Editing a minibinder against an Acidilobus PadR-like regulator

The target was a PadR-like family transcriptional regulator from Acidilobus.

Target sequence: MLDMKGGLLRGLATFMILAELAERPKCGYEIGKDISQKVGGKLPPGYVYVMLSMLEKKGLVESSPIGERKKEYRITEKGIDFLIEHEQHIDKVIALLREVEGVARSLRYSRLQKSGGLREGEPSQS

Starting binder sequence: MRKLSEKELEKIFTNPENELAKLAKNLGPEELKKVIKQIIKKVKKSDLSPFEKFMILLNLLDFAIFEEDVFPEVLDALEEVLKKAA

Structure prediction before any mutation:
Amino acid sequence: MLDMKGGLLRGLATFMILAELAERPKCGYEIGKDISQKVGGKLPPGYVYVMLSMLEKKGLVESSPIGERKKEYRITEKGIDFLIEHEQHIDKVIALLREVEGVARSLRYSRLQKSGGLREGEPSQS
Amino acid sequence: MRKLSEKELEKIFTNPENELAKLAKNLGPEELKKVIKQIIKKVKKSDLSPFEKFMILLNLLDFAIFEEDVFPEVLDALEEVLKKAA
Repeated sequence: MLDMKGGLLRGLATFMILAELAERPKCGYEIGKDISQKVGGKLPPGYVYVMLSMLEKKGLVESSPIGERKKEYRITEKGIDFLIEHEQHIDKVIALLREVEGVARSLRYSRLQKSGGLREGEPSQS
Repeated sequence: MRKLSEKELEKIFTNPENELAKLAKNLGPEELKKVIKQIIKKVKKSDLSPFEKFMILLNLLDFAIFEEDVFPEVLDALEEVLKKAA
């Protein structure tokens, strides 16, 4: 069965992580916490570290030690350029998500009318 | 060329976040591009609902965004799925 609950947050994690690091350097825990606070959802910590590893391999972020087993991440100039270059693509994704919201709202309204939110009992036989 | 098996596609369709992360970790950029294109093609042909298709394609964005050649294809596929749902 398809897991639909985490897909939206995970599909946008690249943009959200880069945006968080554009504010200031952060450790992975801080990144996950700040994203969760802003969107009201939870991004799994393991996914954050996978994405950070990929971003680092691409040169969009870099890390440095800040303790014995803790890393601080920062956005690079290439990462900033990436965010700027993809601004229009982010707008497109937002527009598509607005369309999904509209479809879901329409379907929910149709169900409420069929279920008889004002009428009790079965919609089949009277 | 890396060709996804039916079992691999089933896993991707049911748990895309974990399976895509595994592929991205283990594949080079060229192979990842080809795999992403395969996933788009298979999703389009599938019997999945429009919302299921949308969610799988949305998960691809985190991996496609690094690959200029395929990112527009994912966006186009997302739009196409929504048009069919309307």

All structures and outcomes described here were computed, and no affinity was measured.

Grafting E17→W + E52→L + L75→K onto the starting binder, the first parent, loosened its predicted grip on the target. Neither binder could be placed reliably, so no contacts explained the difference. The edits were discarded.

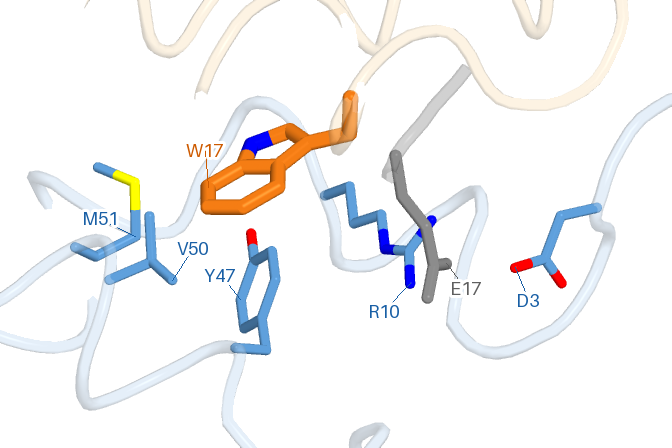
E17→W near target R10, Y47 and V50, with the old side chain in gray, the new one in orange and target residues in blue. Dashes in these pictures mark polar contacts in a single prediction; some don't hold up in repeat predictions, and the text doesn't count them.

Versus the parent, the F51→D + E52→A + E79→R design was probably an equally good binder. D51, in the binder's fourth helix, touched target L2 and hydrogen-bonded to the backbone of target M1. R79, in the fifth helix, formed a salt bridge with target E99, while A52 made no lasting contact. These polar pairings brought no net benefit and were not kept.

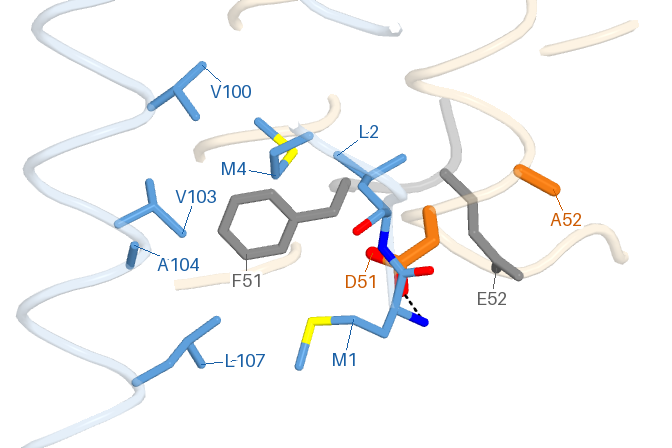
F51→D + E52→A with target M1, L2, V100 and V103.

The M55→N + N59→V + L82→V design was predicted to bind more strongly, and became the parent. It had a defined position on the target, with N55 against target L2, V59 grazing G11 and Y47, and V82 against E99. The binder's fourth helix now presented L58 and D62 to the target stretch around G11. The smaller side chains may have let it settle there, although no single edit could be credited.

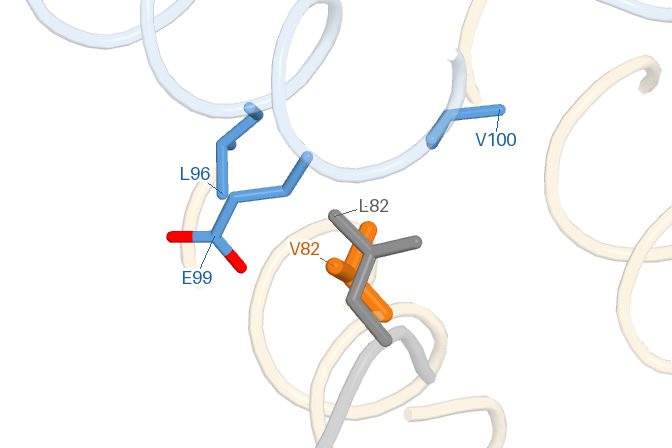
L82→V with target L96, E99 and V100.

The edits A24→F + L58→N + D62→M greatly weakened predicted affinity. In the parent, binder A24 touched target M54, and binder L58 lay against L8, G11 and L97. Binder D62 hydrogen-bonded to the backbone of target A13 and T14, and also to Y47. The new design had no reliable placement, plausibly because a nonpolar contact had turned polar while a hydrogen-bonding carboxylate had been removed.

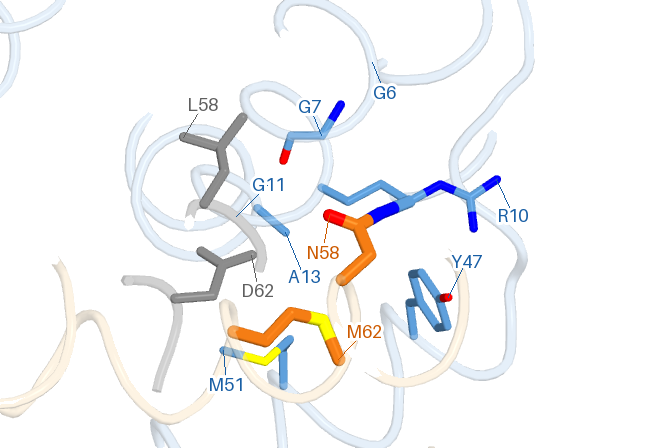
L58→N + D62→M with target G7, R10, G11, A13 and Y47.

With I65→M + F66→N + V82→T, the binder was likely poorer than the parent. Its loop residues I65 and F66 had covered a largely hydrophobic patch that included target F15, F82, M54, L55 and L60. Asparagine would suit that surface poorly, but the design could not be positioned with confidence, and the cause remained uncertain.

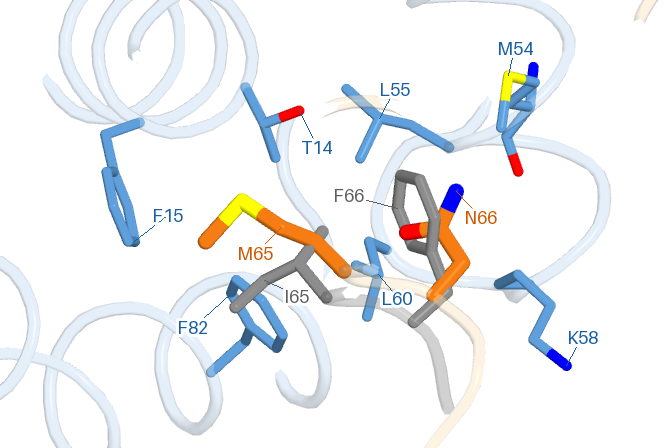
I65→M + F66→N with target F15, M54, L55, L60 and F82.

The binder bearing F66→L + E67→N performed like the parent in the predictions. L66 stayed against target M54, L55 and K58, exchanging T14 and L60 for F82. N67 gave up the salt bridge to target K58, and binder D62 lost hydrogen bonds to target T14. A smaller hydrophobic residue thus seemed tolerable at 66, and the salt bridge dispensable. The parent was retained.

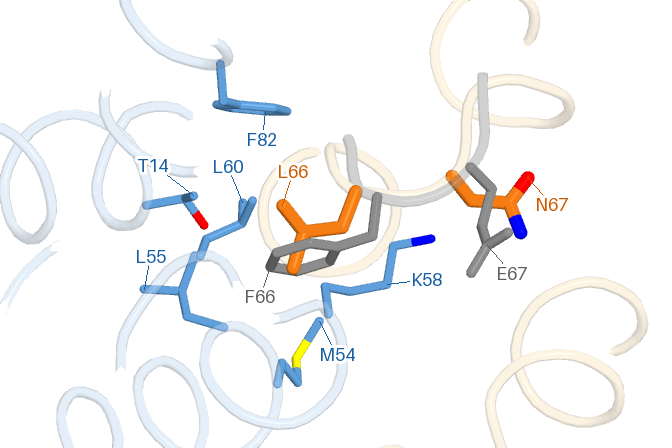
F66→L + E67→N with target M54, L55, K58 and F82.

Grafting A21→V + F71→Y onto the parent greatly improved its predicted grip, and both edits were carried forward. In the binder's second helix, A21 had reached only target V50, whereas V21 also met G46 and Y47. Nearby, binder E17 gained contact with target P44, and binder K25 with V50. Y71 lay against target H89, as the phenylalanine had. Valine's extra methyl groups probably seated the second helix better, though a contribution from tyrosine could not be excluded.

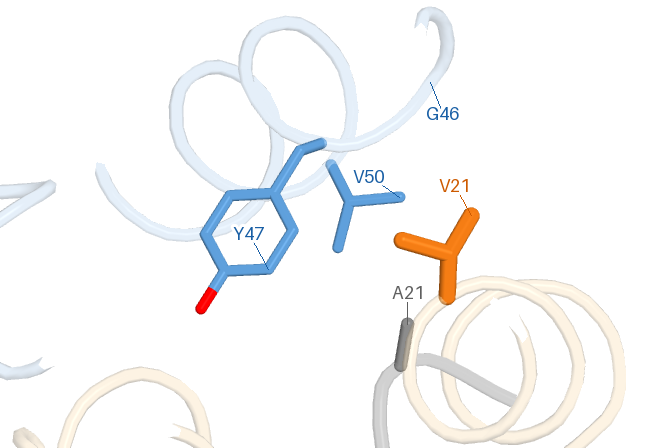
A21→V with target G46, Y47 and V50.

Versus the new parent, the K25→H + L75→V + L78→Q design was probably a far weaker binder. H25 lost contact with target V50, and the shorter V75 only brushed K92, against which leucine had rested. Q78 put a polar amide beside target V93 and L96. The second and fifth helices both seemed to have lost nonpolar support.

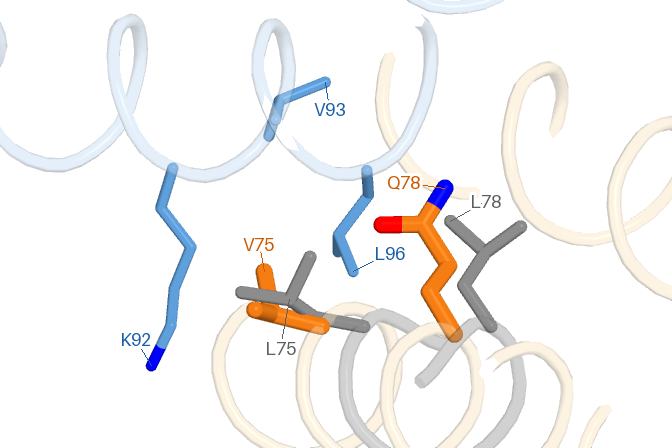
L75→V + L78→Q with target K92, V93 and L96.

The F54→E + F63→Y + A85→M design was predicted to bind less strongly. Binder F54 had covered target L96, L97 and V100, but glutamate reached only V100. Y63 kept target Y47 and M51 while trading V50 for M54, and M85 touched V100 instead of V103. Putting a charge in place of a ring on a hydrophobic surface was the likeliest cost.

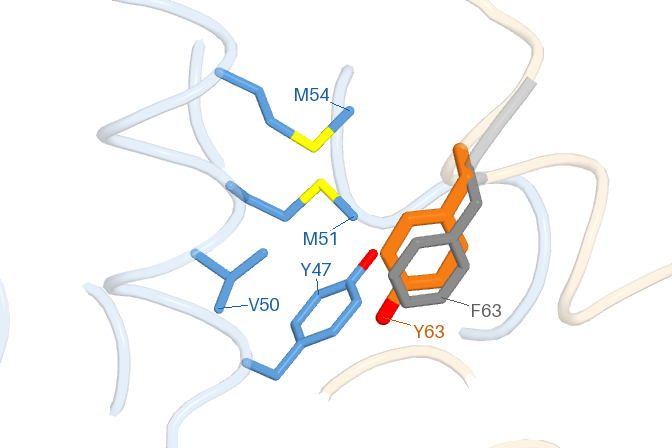
F63→Y with target Y47, V50, M51 and M54.

The edits F54→I + F66→M + V82→W sharply reduced predicted affinity. I54 made no persistent contact with the target, whereas M66 preserved the partners of the phenylalanine it replaced. W82 kept target L96 and exchanged E99 for V100. Tryptophan's bulk may have contributed, but the result also suggested that binder position 54 needed a ring's reach as well as hydrophobicity.

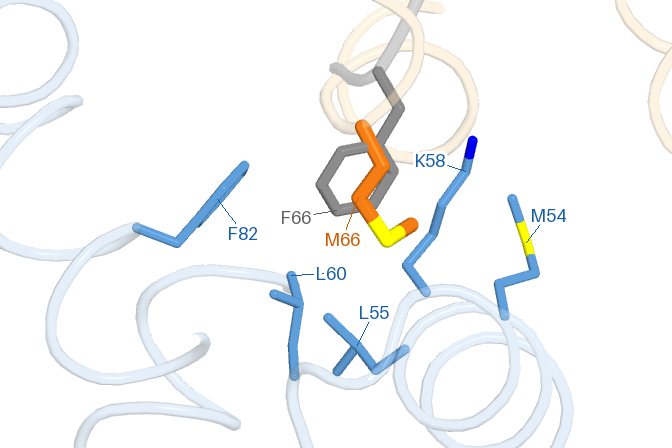
F66→M with target M54, L55, K58, L60 and F82.

With L58→F + D62→G + F66→Y, the binder was likely much poorer than the parent, and its placement became uncertain. Binder D62 had hydrogen-bonded to the backbone of target G11, L12 and A13, which glycine had no side chain to do. Phenylalanine might also have crowded the space that L58 occupied beside target R10 and L97.

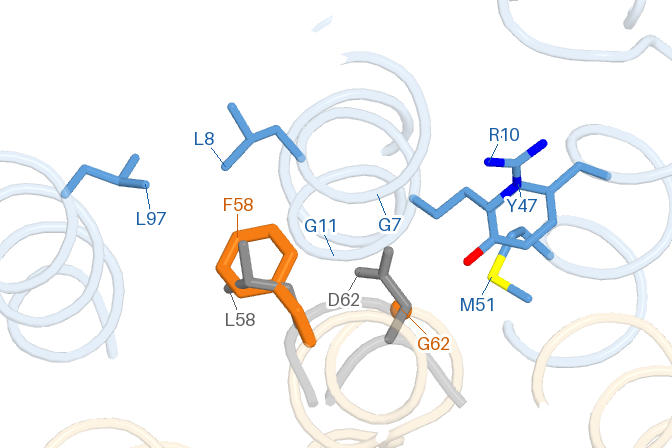
L58→F + D62→G with target G7, R10, G11 and L97.

The binder bearing E17→Q + N55→V + D62→Y fell far short of the parent in the predictions, again without a dependable binding position. Glutamine removed the charge with which binder E17 had paired with target R10, and valine replaced the asparagine beside target L2. Tyrosine was probably too bulky to approach the target backbone as aspartate had.

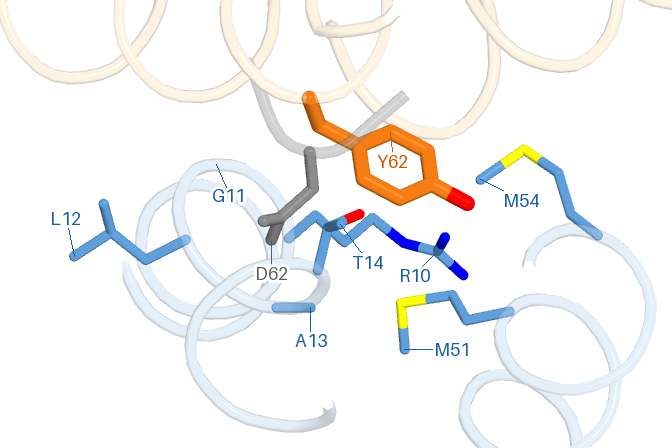
D62→Y with target G11, L12, A13 and T14.

Grafting N18→V + N55→E + A85→W onto the parent loosened its predicted grip. V18 lost a faint contact with target P44, E55 exchanged L2 for a salt bridge with R10, and W85 added V100 to V103. Elsewhere, binder F63 and L75 lost touch with target V50 and K92, respectively. The new contacts may have come at the expense of the wider fit.

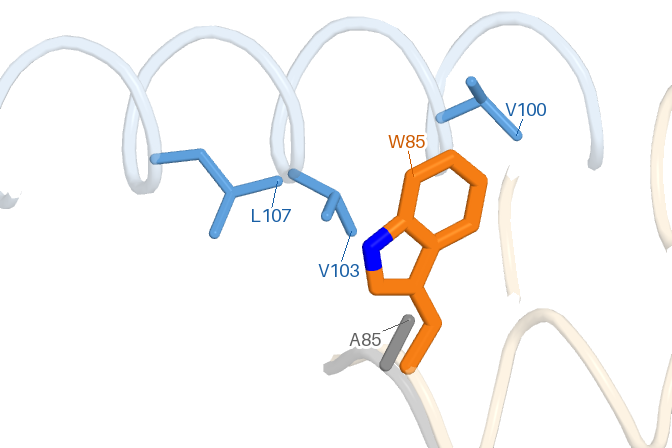
A85→W with target V100, V103 and L107.

Versus the parent, the K25→E + A85→M + A86→H design was probably a far stronger binder, and replaced it. E25 still lay against target V50. At the binder's C-terminus, M85 spanned target V100 and V103, where alanine had met only V103, and H86 hydrogen-bonded to E99. Flexible methionine plausibly suited these valines, but it had also appeared in the weaker design containing F54→E, so the gain belonged to the combination.

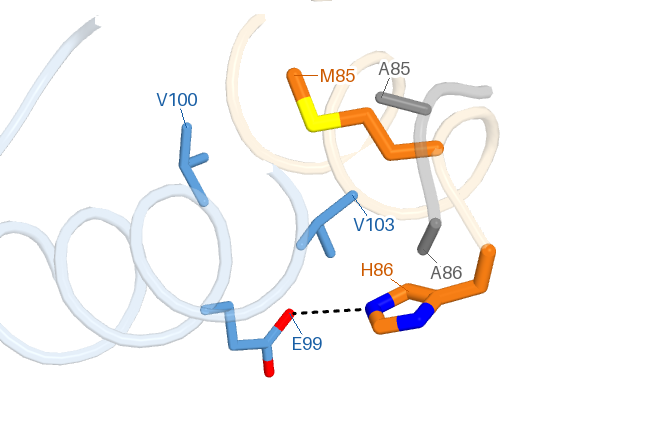
A85→M + A86→H with target E99, V100 and V103.

The D62→L + Y71→L design was predicted to bind much less strongly. L71 still touched target H89. L62 remained beside target G11 and A13 but formed none of the aspartate's hydrogen bonds, and the binder's second helix lost contacts with P44, G46 and V50. Because leucine is close to aspartate in shape, this pointed to a need for polar chemistry at 62.

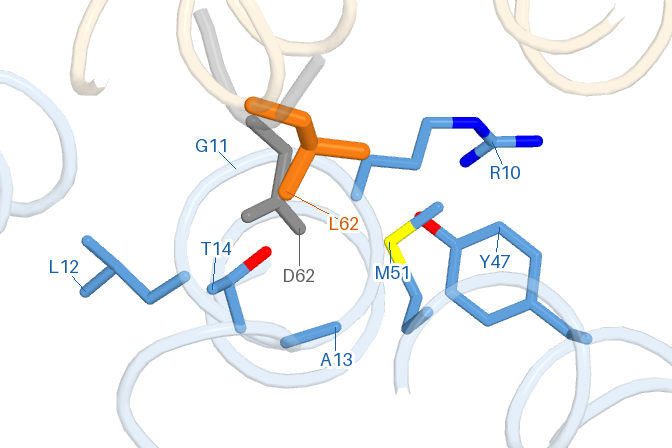
D62→L with target G11, A13, T14 and Y47.

The edits T14→K + I65→P + P72→K weakened predicted affinity. Binder positions 14 and 72 had no sustained target contact before or after. Binder I65 had rested on target T14, F15 and F82, whereas proline merely grazed K58. This was the clearest local loss, although the lysines could have acted indirectly through charge or folding.

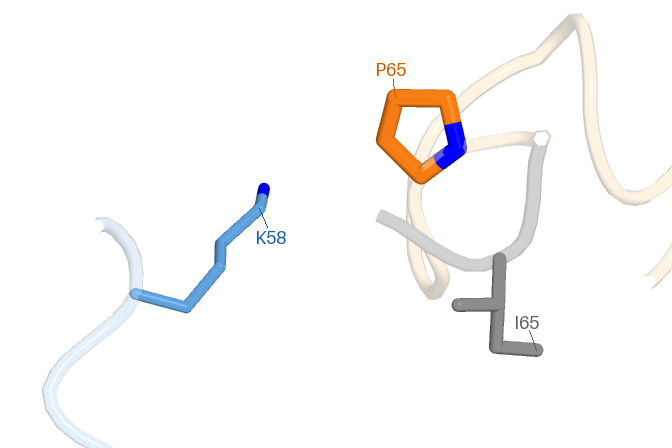
I65→P with target K58, the old binder laid onto the new pose.

With M1→S + I65→P + L78→M, the binder was likely better than the parent, and became the next one. P65 gave up the same contacts as before, so proline alone was unlikely to explain the preceding decline. S1 stayed clear of the target, while M78 settled against target L96, which leucine had only skimmed. Binder L58 and L61 gained contacts with target L97 and V93, respectively, as binder F66 left M54 and L55. Closer packing along the L96 helix may have outweighed the loop's losses.

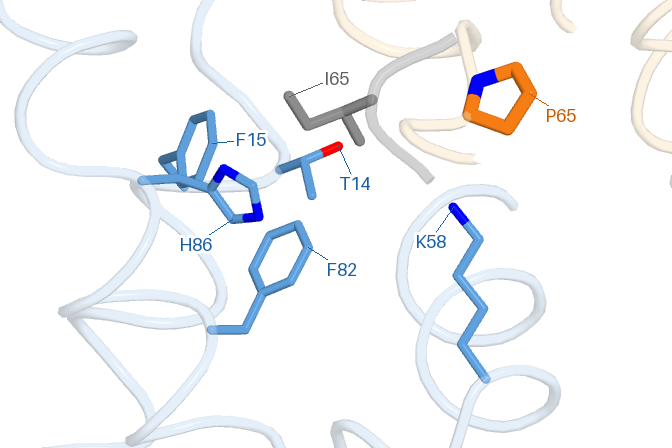
I65→P with target T14, F15, K58 and F82.

The binder bearing E17→D + L32→I + D62→E greatly underperformed the parent in the predictions. D17 kept the salt bridge to target R10 but no longer reached P44 or Y47, and I32 lost a marginal contact with M54. E62 still hydrogen-bonded to the backbone of target G11, L12 and A13, but bonded to Y47 instead of T14. Both acidic edits preserved charge, suggesting that side-chain length mattered at one or both positions.

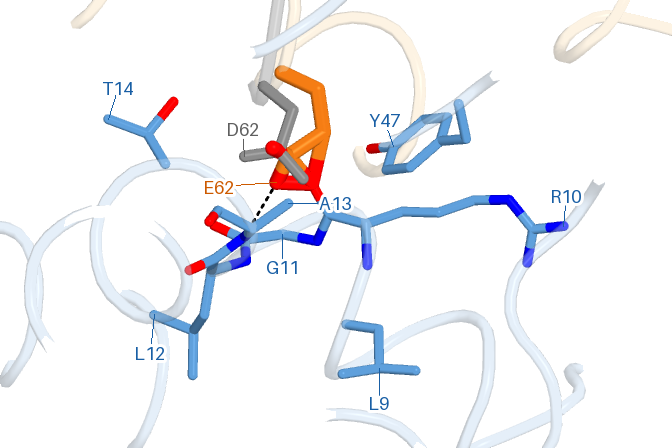
D62→E with target G11, L12, A13, T14 and Y47.

The best design overall was therefore the one produced by M1→S + I65→P + L78→M, which also inherited A21→V + K25→E + M55→N + N59→V + F71→Y + L82→V + A85→M + A86→H. It had a confidently modelled interface and was predicted to bind far better than the starting binder.

Final binder sequence: SRKLSEKELEKIFTNPENELVKLAENLGPEELKKVIKQIIKKVKKSDLSPFEKFNILLVLLDFAPFEEDVYPEVLDAMEEVVKKMH

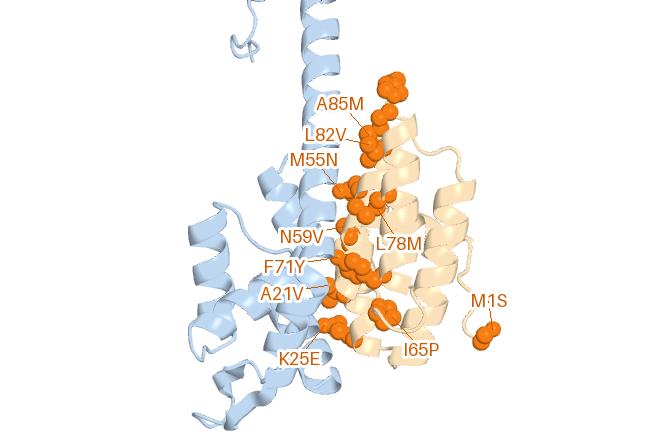
The whole final complex, with the target in pale blue, the binder in pale orange and side chains that differ from the start as orange spheres.

The predictions favored, above all, aspartate at binder position 62, hydrogen-bonded to the target backbone from G11 to T14. Every design that put methionine, glycine, tyrosine, leucine or glutamate there fared far worse, although each carried other edits too. Around this anchor they favored nonpolar binder residues: L58 against target G7, G11 and L97, F54 across L96, L97 and V100, and F63 against Y47, M51 and M54. Binder F51, M78 and M85 extended that cover along the target helix from L96 to L107, while a hydrophobic residue at 66 and Y71 lay near target H89.

At the edges, the predictions favored binder V21 against target G46 and Y47, L75 against K92, and glutamates at 17 and 79 pairing with target R10 and K92, respectively. They argued against replacing D62, putting polar side chains at binder positions 54, 58, 66 or 78, shortening those at 17, 54 or 75, and counting on a new salt bridge to make up for lost packing.